Side-chain edits in a minibinder for a bacterial EndoU protein

The target is a bacterial EndoU nuclease domain-containing protein from Bacillota, possibly a single domain of it. Its site combines strands and loops, with hydrophobic side chains alongside polar residues and exposed backbone groups.

Target sequence: MEKKILEGQRKSPTKNEVIGGHSSSINNNNSNFSVEELSINPDSTKNVKFIKDLQDGNISKIKKSTVFPDSWNDSKIIDSIKNVGESPAISVRQRDGATWHRQIIDGVEIDVIKIGDNVISGYPTGKVNAPKPSGF

The binder is a helical miniprotein of 70 residues.

Starting sequence: DIISLLLLIVRLFMKKNPDVKYMTTKEIKDVLKGMTHNALKNEGLDTDDAYVNELTDIAYGWAIEAIRKQ

This is the structural model for those sequences.
Amino acid sequence: MEKKILEGQRKSPTKNEVIGGHSSSINNNNSNFSVEELSINPDSTKNVKFIKDLQDGNISKIKKSTVFPDSWNDSKIIDSIKNVGESPAISVRQRDGATWHRQIIDGVEIDVIKIGDNVISGYPTGKVNAPKPSGF
Amino acid sequence: DIISLLLLIVRLFMKKNPDVKYMTTKEIKDVLKGMTHNALKNEGLDTDDAYVNELTDIAYGWAIEAIRKQ
Repeated sequence: MEKKILEGQRKSPTKNEVIGGHSSSINNNNSNFSVEELSINPDSTKNVKFIKDLQDGNISKIKKSTVFPDSWNDSKIIDSIKNVGESPAISVRQRDGATWHRQIIDGVEIDVIKIGDNVISGYPTGKVNAPKPSGF
Repeated sequence: DIISLLLLIVRLFMKKNPDVKYMTTKEIKDVLKGMTHNALKNEGLDTDDAYVNELTDIAYGWAIEAIRKQ
């Protein structure tokens, strides 16, 4: 799960689409990514588009993502996501019972989606009071 | 747009091939052609061989300029 949130991963083994990818390490100093910065948000998160080297001779489709601030290392990102996931759920998605959690950590609004105790998604919204995620 | 896609490709190529200054023209173009074709296919764009070759020549020119600046 940490790999998906931080670096992103293939949606399925037969496709070059990437899901996730929110680490500040997704920048042009990382040899596995090529990145175009689209904008910098007031909370220092960045809206980017990137392609990823999939390590099998393929490159990914272009992925648009919001990444955590450059000052956030991977440990801080993961710890913050875990902390948000420990907060009370705001809402429950009916089709699968997933829970939505949101907190602001060091000025960054973070969404966390869980199924049971398992974090399945965690990302910065890049906004203040962003719209609720689909299905919640 | 296509220019943005080619820039992403060239930048990734340069990172994955740190010894590019020792590569032949054919070696560089073969790698860039493979990457360009893959990227076009991923985006649902035209992969006609003549078109891929045209874009590869553009990408090659940018890669050579990047090498010269190293």

All structures and binding outcomes here come from prediction, not from measurement. Each candidate is made from, and compared with, the best design so far, called the reference. Initially that is the starting design.

The first candidate is Leu12Thr, in helix 1, where the binder's leucine rests against target Phe33, Ile51 and Ile59. Modelled in complex with the target, the variant seems about as good a binder as the reference, which stays. Threonine trades that packing for a hydrogen bond to target Ser34, and neighbouring contacts shift, so gains and losses may roughly cancel.

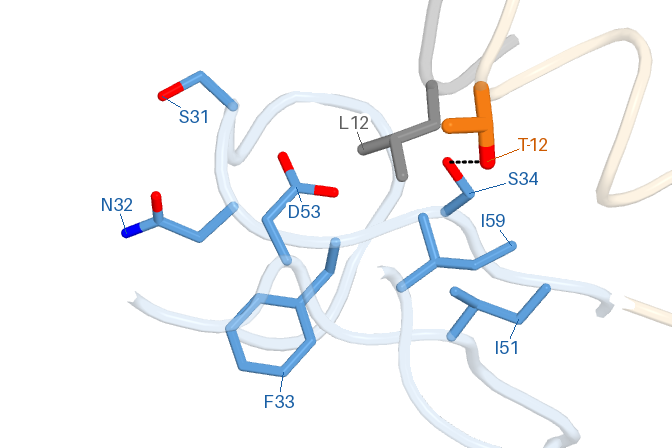
Leu12Thr near target Phe33, Ser34, Ile51 and Ile59, with the old side chain gray, the new one orange and target residues blue. Here and below, any dashes link polar atoms that lie close in one sampled model; a bond that most other predictions lack is treated as absent in the text.

Arg11Leu replaces a helix 1 arginine that lies against target Asn28 and hydrogen-bonds to the backbone of target Val35. All told, the variant is predicted to bind more weakly and is set aside. Leucine only grazes this surface, and its side chain cannot donate a hydrogen bond, which may be the cost in this setting.

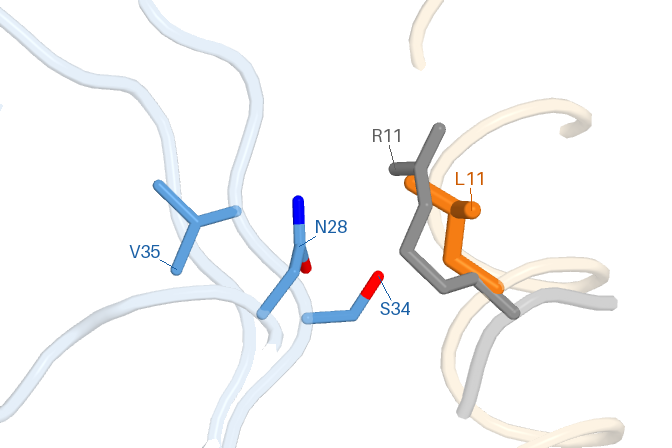
Arg11Leu beside target Asn28, Ser34 and Val35.

Lys15Met + Ala39Trp alters helices 1 and 2. Binder Lys15 hydrogen-bonds to target Asn28 and the Phe33 backbone and touches target Ser31, while binder Ala39 just reaches target Ile59. Predicted recognition of the target is far poorer, and the pair is dropped. No reliable bound arrangement emerges. Losing the lysine's amino group or crowding the interface with tryptophan could each be responsible.

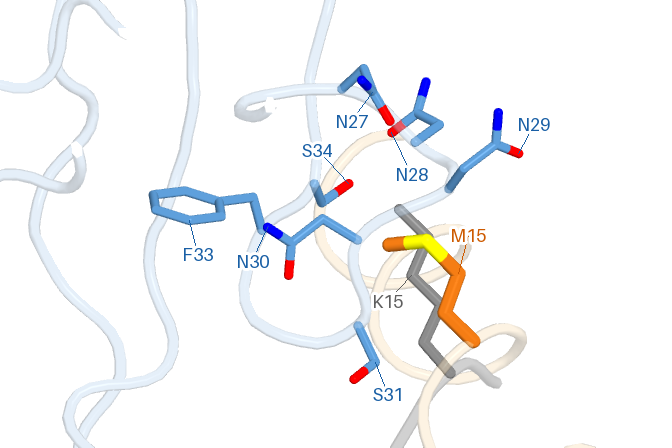
Lys15Met with target Asn28, Ser31 and Phe33.

Ile67Val shortens a helix 3 residue that has no lasting contact with the target. Set against the reference, the variant is predicted to be a roughly equivalent binder and is not retained. Valine also stays clear of the target, so the missing methyl group probably matters little.

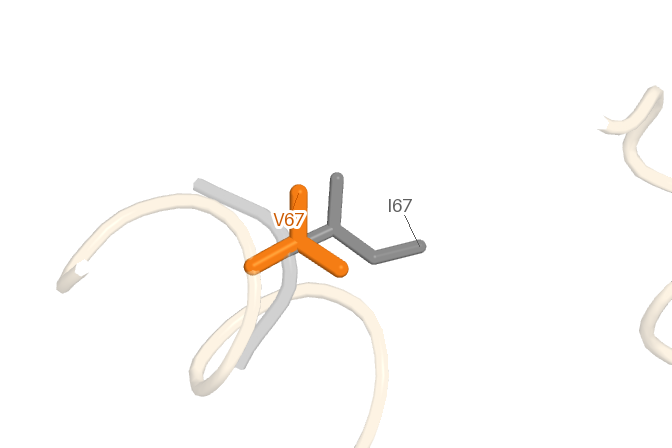
Ile67Val, with no target residue near enough to draw.

In Lys16Arg + Ala39Gly, the helix 1 lysine being replaced hydrogen-bonds to target Asn32 and forms a salt bridge with target Asp53, and the helix 2 alanine brushes target Ile59. The modelled interaction benefits greatly, and this candidate becomes the reference. Arginine keeps the salt bridge and hydrogen-bonds to the backbone of target Asn58, while glycine remains marginal. Elsewhere, binder Ile9 now meets target Ile59, and binder Lys15 bonds to the target's Asn30 backbone. Arginine's broad guanidinium group may suit bridging a carboxylate and a carbonyl, or glycine may let the helices settle differently. Neither edit is tested alone, so the credit belongs to the pair.

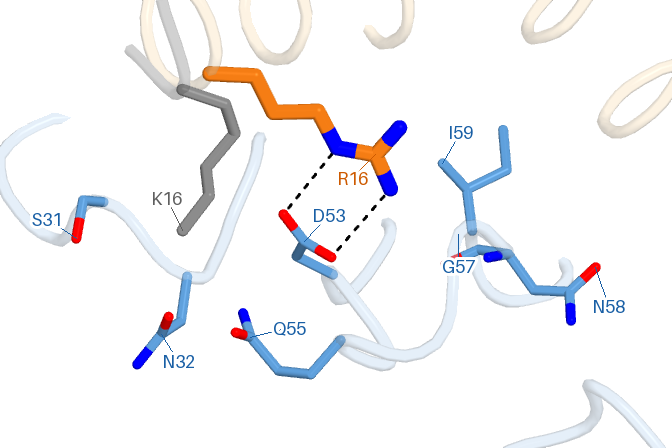
Lys16Arg among target Asn32, Asp53 and Asn58.

Met35Arg changes a helix 2 methionine that makes only glancing contact with target Ile59. The binder's predicted hold on the target is looser, and methionine stays. The new arginine forms a salt bridge with target Asp53 and leans on Ile59, but hydrogen bonds from binder Arg16 to target Asn58 and from binder Ser4 to target Lys49 disappear, as does binder Leu12's packing against target Ile59. The arginines may compete for the same aspartate, so that an added salt bridge disturbs more than it supplies.

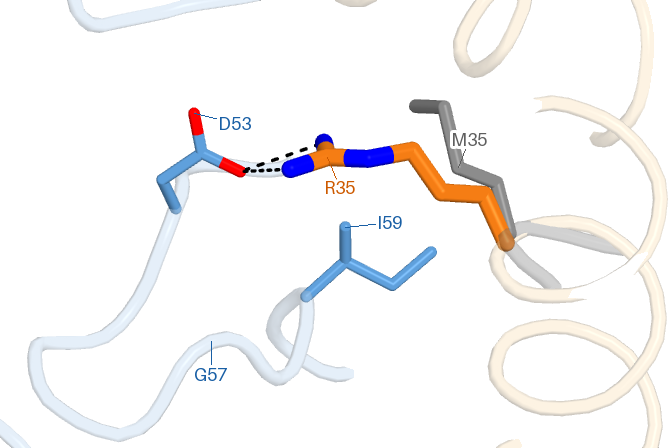
Met35Arg near target Asp53, Gly57 and Ile59.

Leu5Met + Arg11Leu edits helix 1, where Leu5 contacts target Ile62 and Arg11 bonds to the target's Val35 backbone. In the modelled complex, the variant seems little different as a binder, and the reference stands. Methionine preserves the Ile62 contact, leucine again loses the hydrogen bond, and binder Asn38 gains packing against target Ile59. Arg11Leu alone was unfavorable, so either methionine compensates or the arginine matters less in this reference, where it no longer lies against target Asn28.

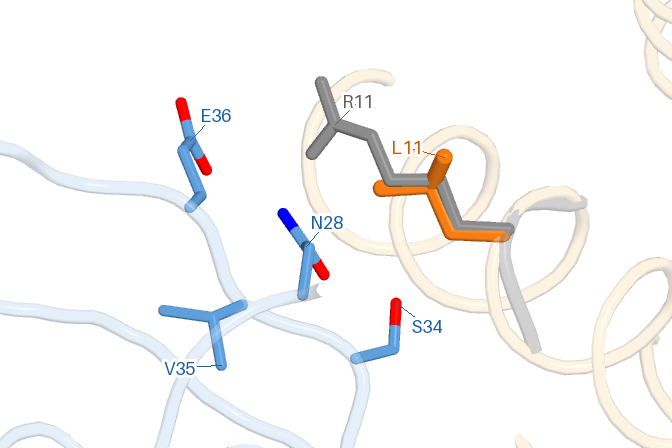
Arg11Leu alongside target Asn28, Ser34, Val35 and Glu36.

Lys15Leu replaces the helix 1 lysine that now hydrogen-bonds to the target backbone at Asn28, Asn30 and Phe33, and to the Asn28 side chain. Overall, the variant is expected to bind more weakly, so lysine is kept. Leucine scarcely reaches those residues, and binder Arg16 loses its bond to target Asn58. This target loop appears to want a long hydrogen-bond donor, a role that hydrocarbon cannot fill.

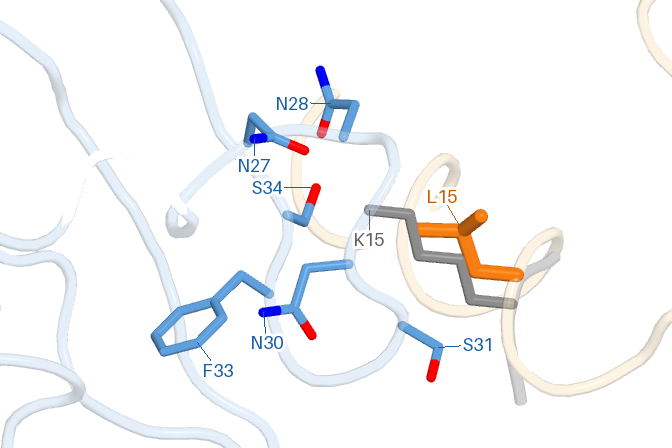
Lys15Leu facing target Asn28, Asn30 and Phe33.

Leu12Met returns to the helix 1 leucine, which in this reference contacts target Ile51, Asp53 and Ile59. Computed recognition of the target is better, and the variant becomes the reference. Methionine gives up Ile59 but reaches target Phe33 and Ser34 while retaining the other contacts. Binder Lys15 gains packing against target Phe33 and loses its bond to the Asn28 side chain. A flexible, unbranched methionine plausibly follows this strand surface better than leucine does.

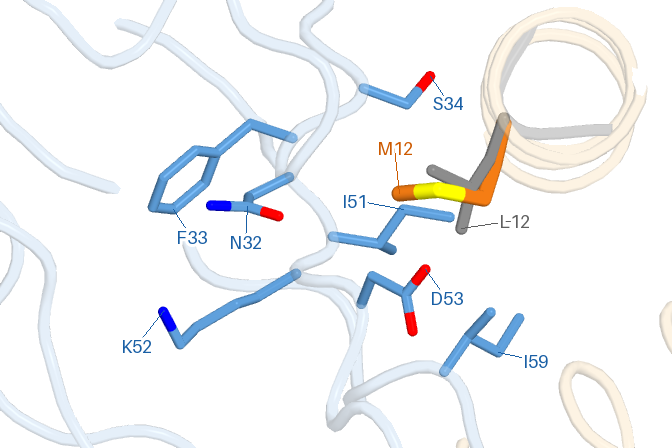
Leu12Met among target Phe33, Ser34, Ile51, Asp53 and Ile59.

Leu8Thr + Lys15Met also lies in helix 1. Binder Leu8 sits against target Ser34, Val35, Ile51 and Ile62, with a backbone hydrogen bond to Ser34, while binder Lys15 engages the target backbone at Asn28, Asn30 and Phe33. Compared with the reference, the variant is a far weaker binder in prediction and is discarded. It cannot be placed on the target with confidence. The likely cause is the loss of hydrophobic bulk together with polar anchoring, in unknown shares.

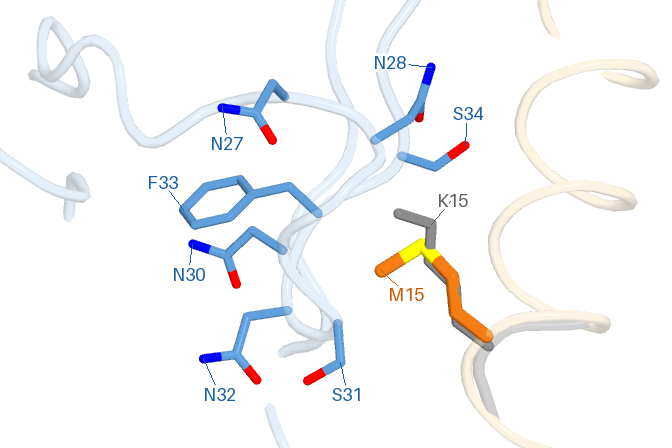
Lys15Met, overlaid on the earlier design's pose, near target Asn28, Asn30 and Phe33.

Glu43Phe replaces a helix 2 glutamate that touches target Ile62 and hydrogen-bonds to its backbone. The predicted interaction suffers greatly, and glutamate stays. Phenylalanine still contacts Ile62, but the hydrogen bond is gone. A carboxylate can accept a bond from a backbone NH, and the ring may leave that group covered without a partner.

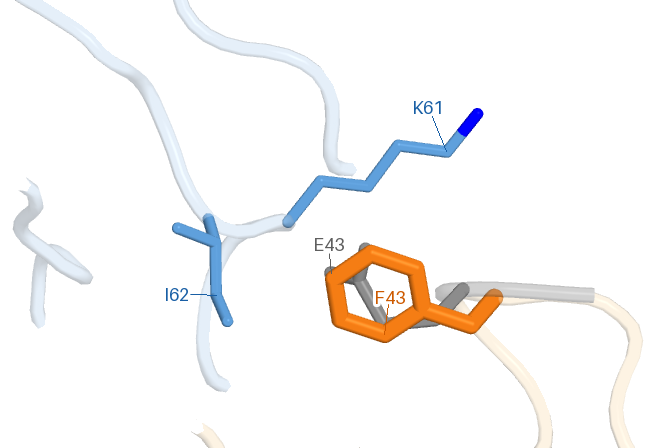
Glu43Phe beside target Lys61 and Ile62.

Leu8Ser + Lys15Leu revisits the helix 1 leucine that covers target Val35, Ile51 and Ile62 and the lysine that bonds to the target's Asn28 loop. The computed hold on the target is far looser, and neither edit is kept. There is no dependable pose from which to read contacts. Lys15Leu alone cost less, which suggests that shrinking Leu8 adds to the damage, although the reference has changed in between.

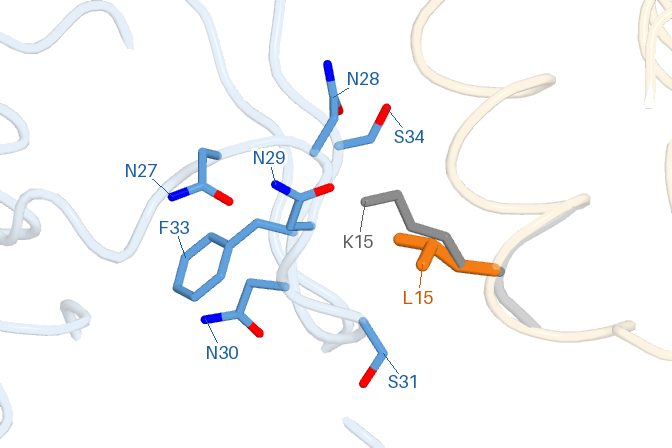
Lys15Leu, superimposed on the earlier design's pose, with target Asn28, Asn30 and Phe33.

Met12Gln + Met35Trp replaces the helix 1 methionine lying across target Phe33, Ser34, Ile51 and Asp53, and the helix 2 methionine skimming target Ile59. Modelled with the target, the variant appears a far weaker binder and is dropped. Its bound position is uncertain. Glutamine may be too polar for the patch, or tryptophan too bulky for its space, but the effects cannot be separated.

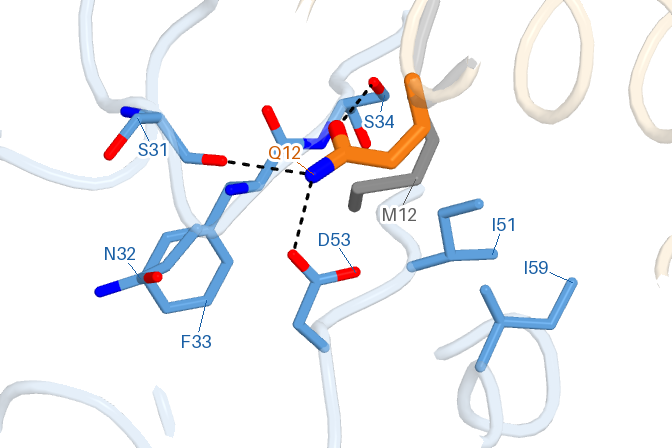
Met12Gln near target Phe33, Ser34, Ile51 and Asp53.

Leu5Tyr + Glu43Gln changes residues in helices 1 and 2 that both touch target Ile62, the glutamate also bonding to its backbone. On balance, the variant is predicted to bind more weakly, and the reference stands. Tyrosine spreads over target Ile51, Ile59 and Ile62 and bonds to the Ser60 backbone, whereas glutamine loses the Ile62 bond and hardly meets the target. Together with Glu43Phe, this suggests that extra packing does not repay the loss of glutamate, though tyrosine could carry its own cost.

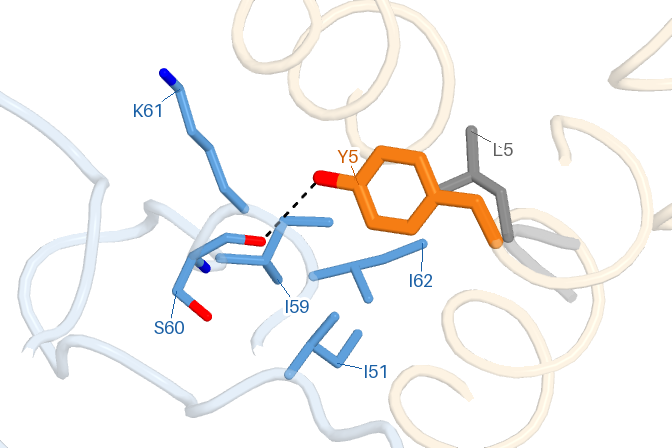
Leu5Tyr among target Ile51, Ile59, Ser60 and Ile62.

Lys69Gln removes a positive charge from helix 3, at a position with no persistent target contact. Predicted recognition of the target is better, and this candidate becomes the reference. Glutamine makes no persistent contact either, so the contacts do not explain the gain.

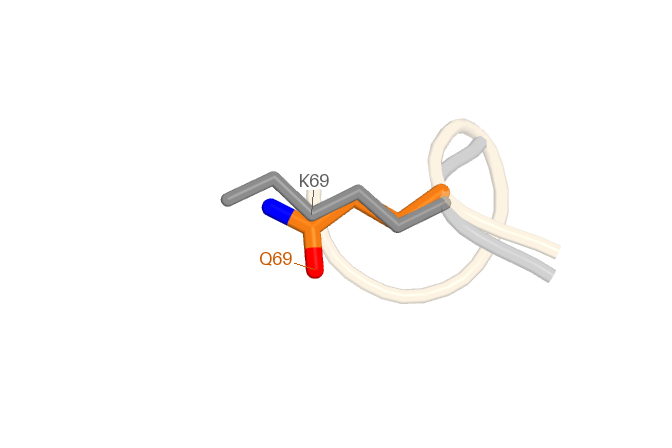
Lys69Gln, with no target residue close enough to show.

Met12Ser shortens the helix 1 side chain that spans target Phe33, Ser34, Ile51 and Asp53. Against the reference, the variant is predicted to be a far weaker binder, and methionine stays. Serine hydrogen-bonds to target Asp53 but loses the packing, and binder Arg16 and Asn38 lose their bonds to target Asn58. Serine is probably too small to fill the space. Polarity alone is a doubtful explanation, since threonine roughly matched leucine in the starting design.

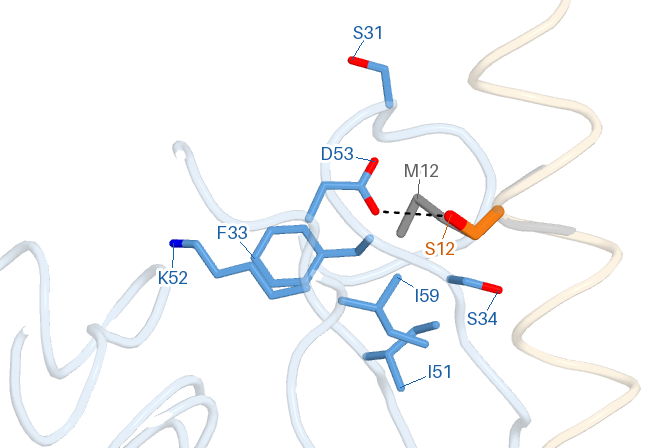
Met12Ser with target Phe33, Ser34, Ile51 and Asp53.

The best design overall carries Leu12Met + Lys16Arg + Ala39Gly + Lys69Gln and is predicted to bind far better than the start, with a confidently modelled interface.

Final sequence: DIISLLLLIVRMFMKRNPDVKYMTTKEIKDVLKGMTHNGLKNEGLDTDDAYVNELTDIAYGWAIEAIRQQ

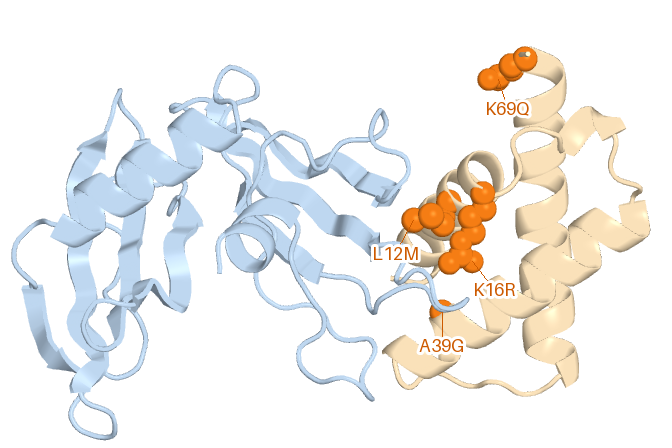
The whole final complex, with the target pale blue, the binder pale orange and side chains that differ from the start as orange spheres.

For this target, the predictions favor a hydrophobic face on binder helix 1, with leucine at 8 and methionine at 12 covering the strands around target Ile51, supported by binder Leu5 and Ile9. Around it they favor polar side chains that reach the target backbone: lysine at 15 for the Asn28 loop, glutamate at 43 for Ile62, and arginine at 16, introduced with glycine at 39, for Asn58 and the nearby Asp53 carboxylate. Arginine is the safer choice at 11. Binder Ser4, Asn38 and Asn42 also supply modelled hydrogen bonds, but no alternatives are tested.

The predictions disfavor hydrophobic replacements at binder positions 15 and 43, serine at 12, and arginine at 35. Small polar residues at 8, glutamine at 12 or 43, and tryptophan at 35 or 39 also look risky, although that evidence comes only from paired edits.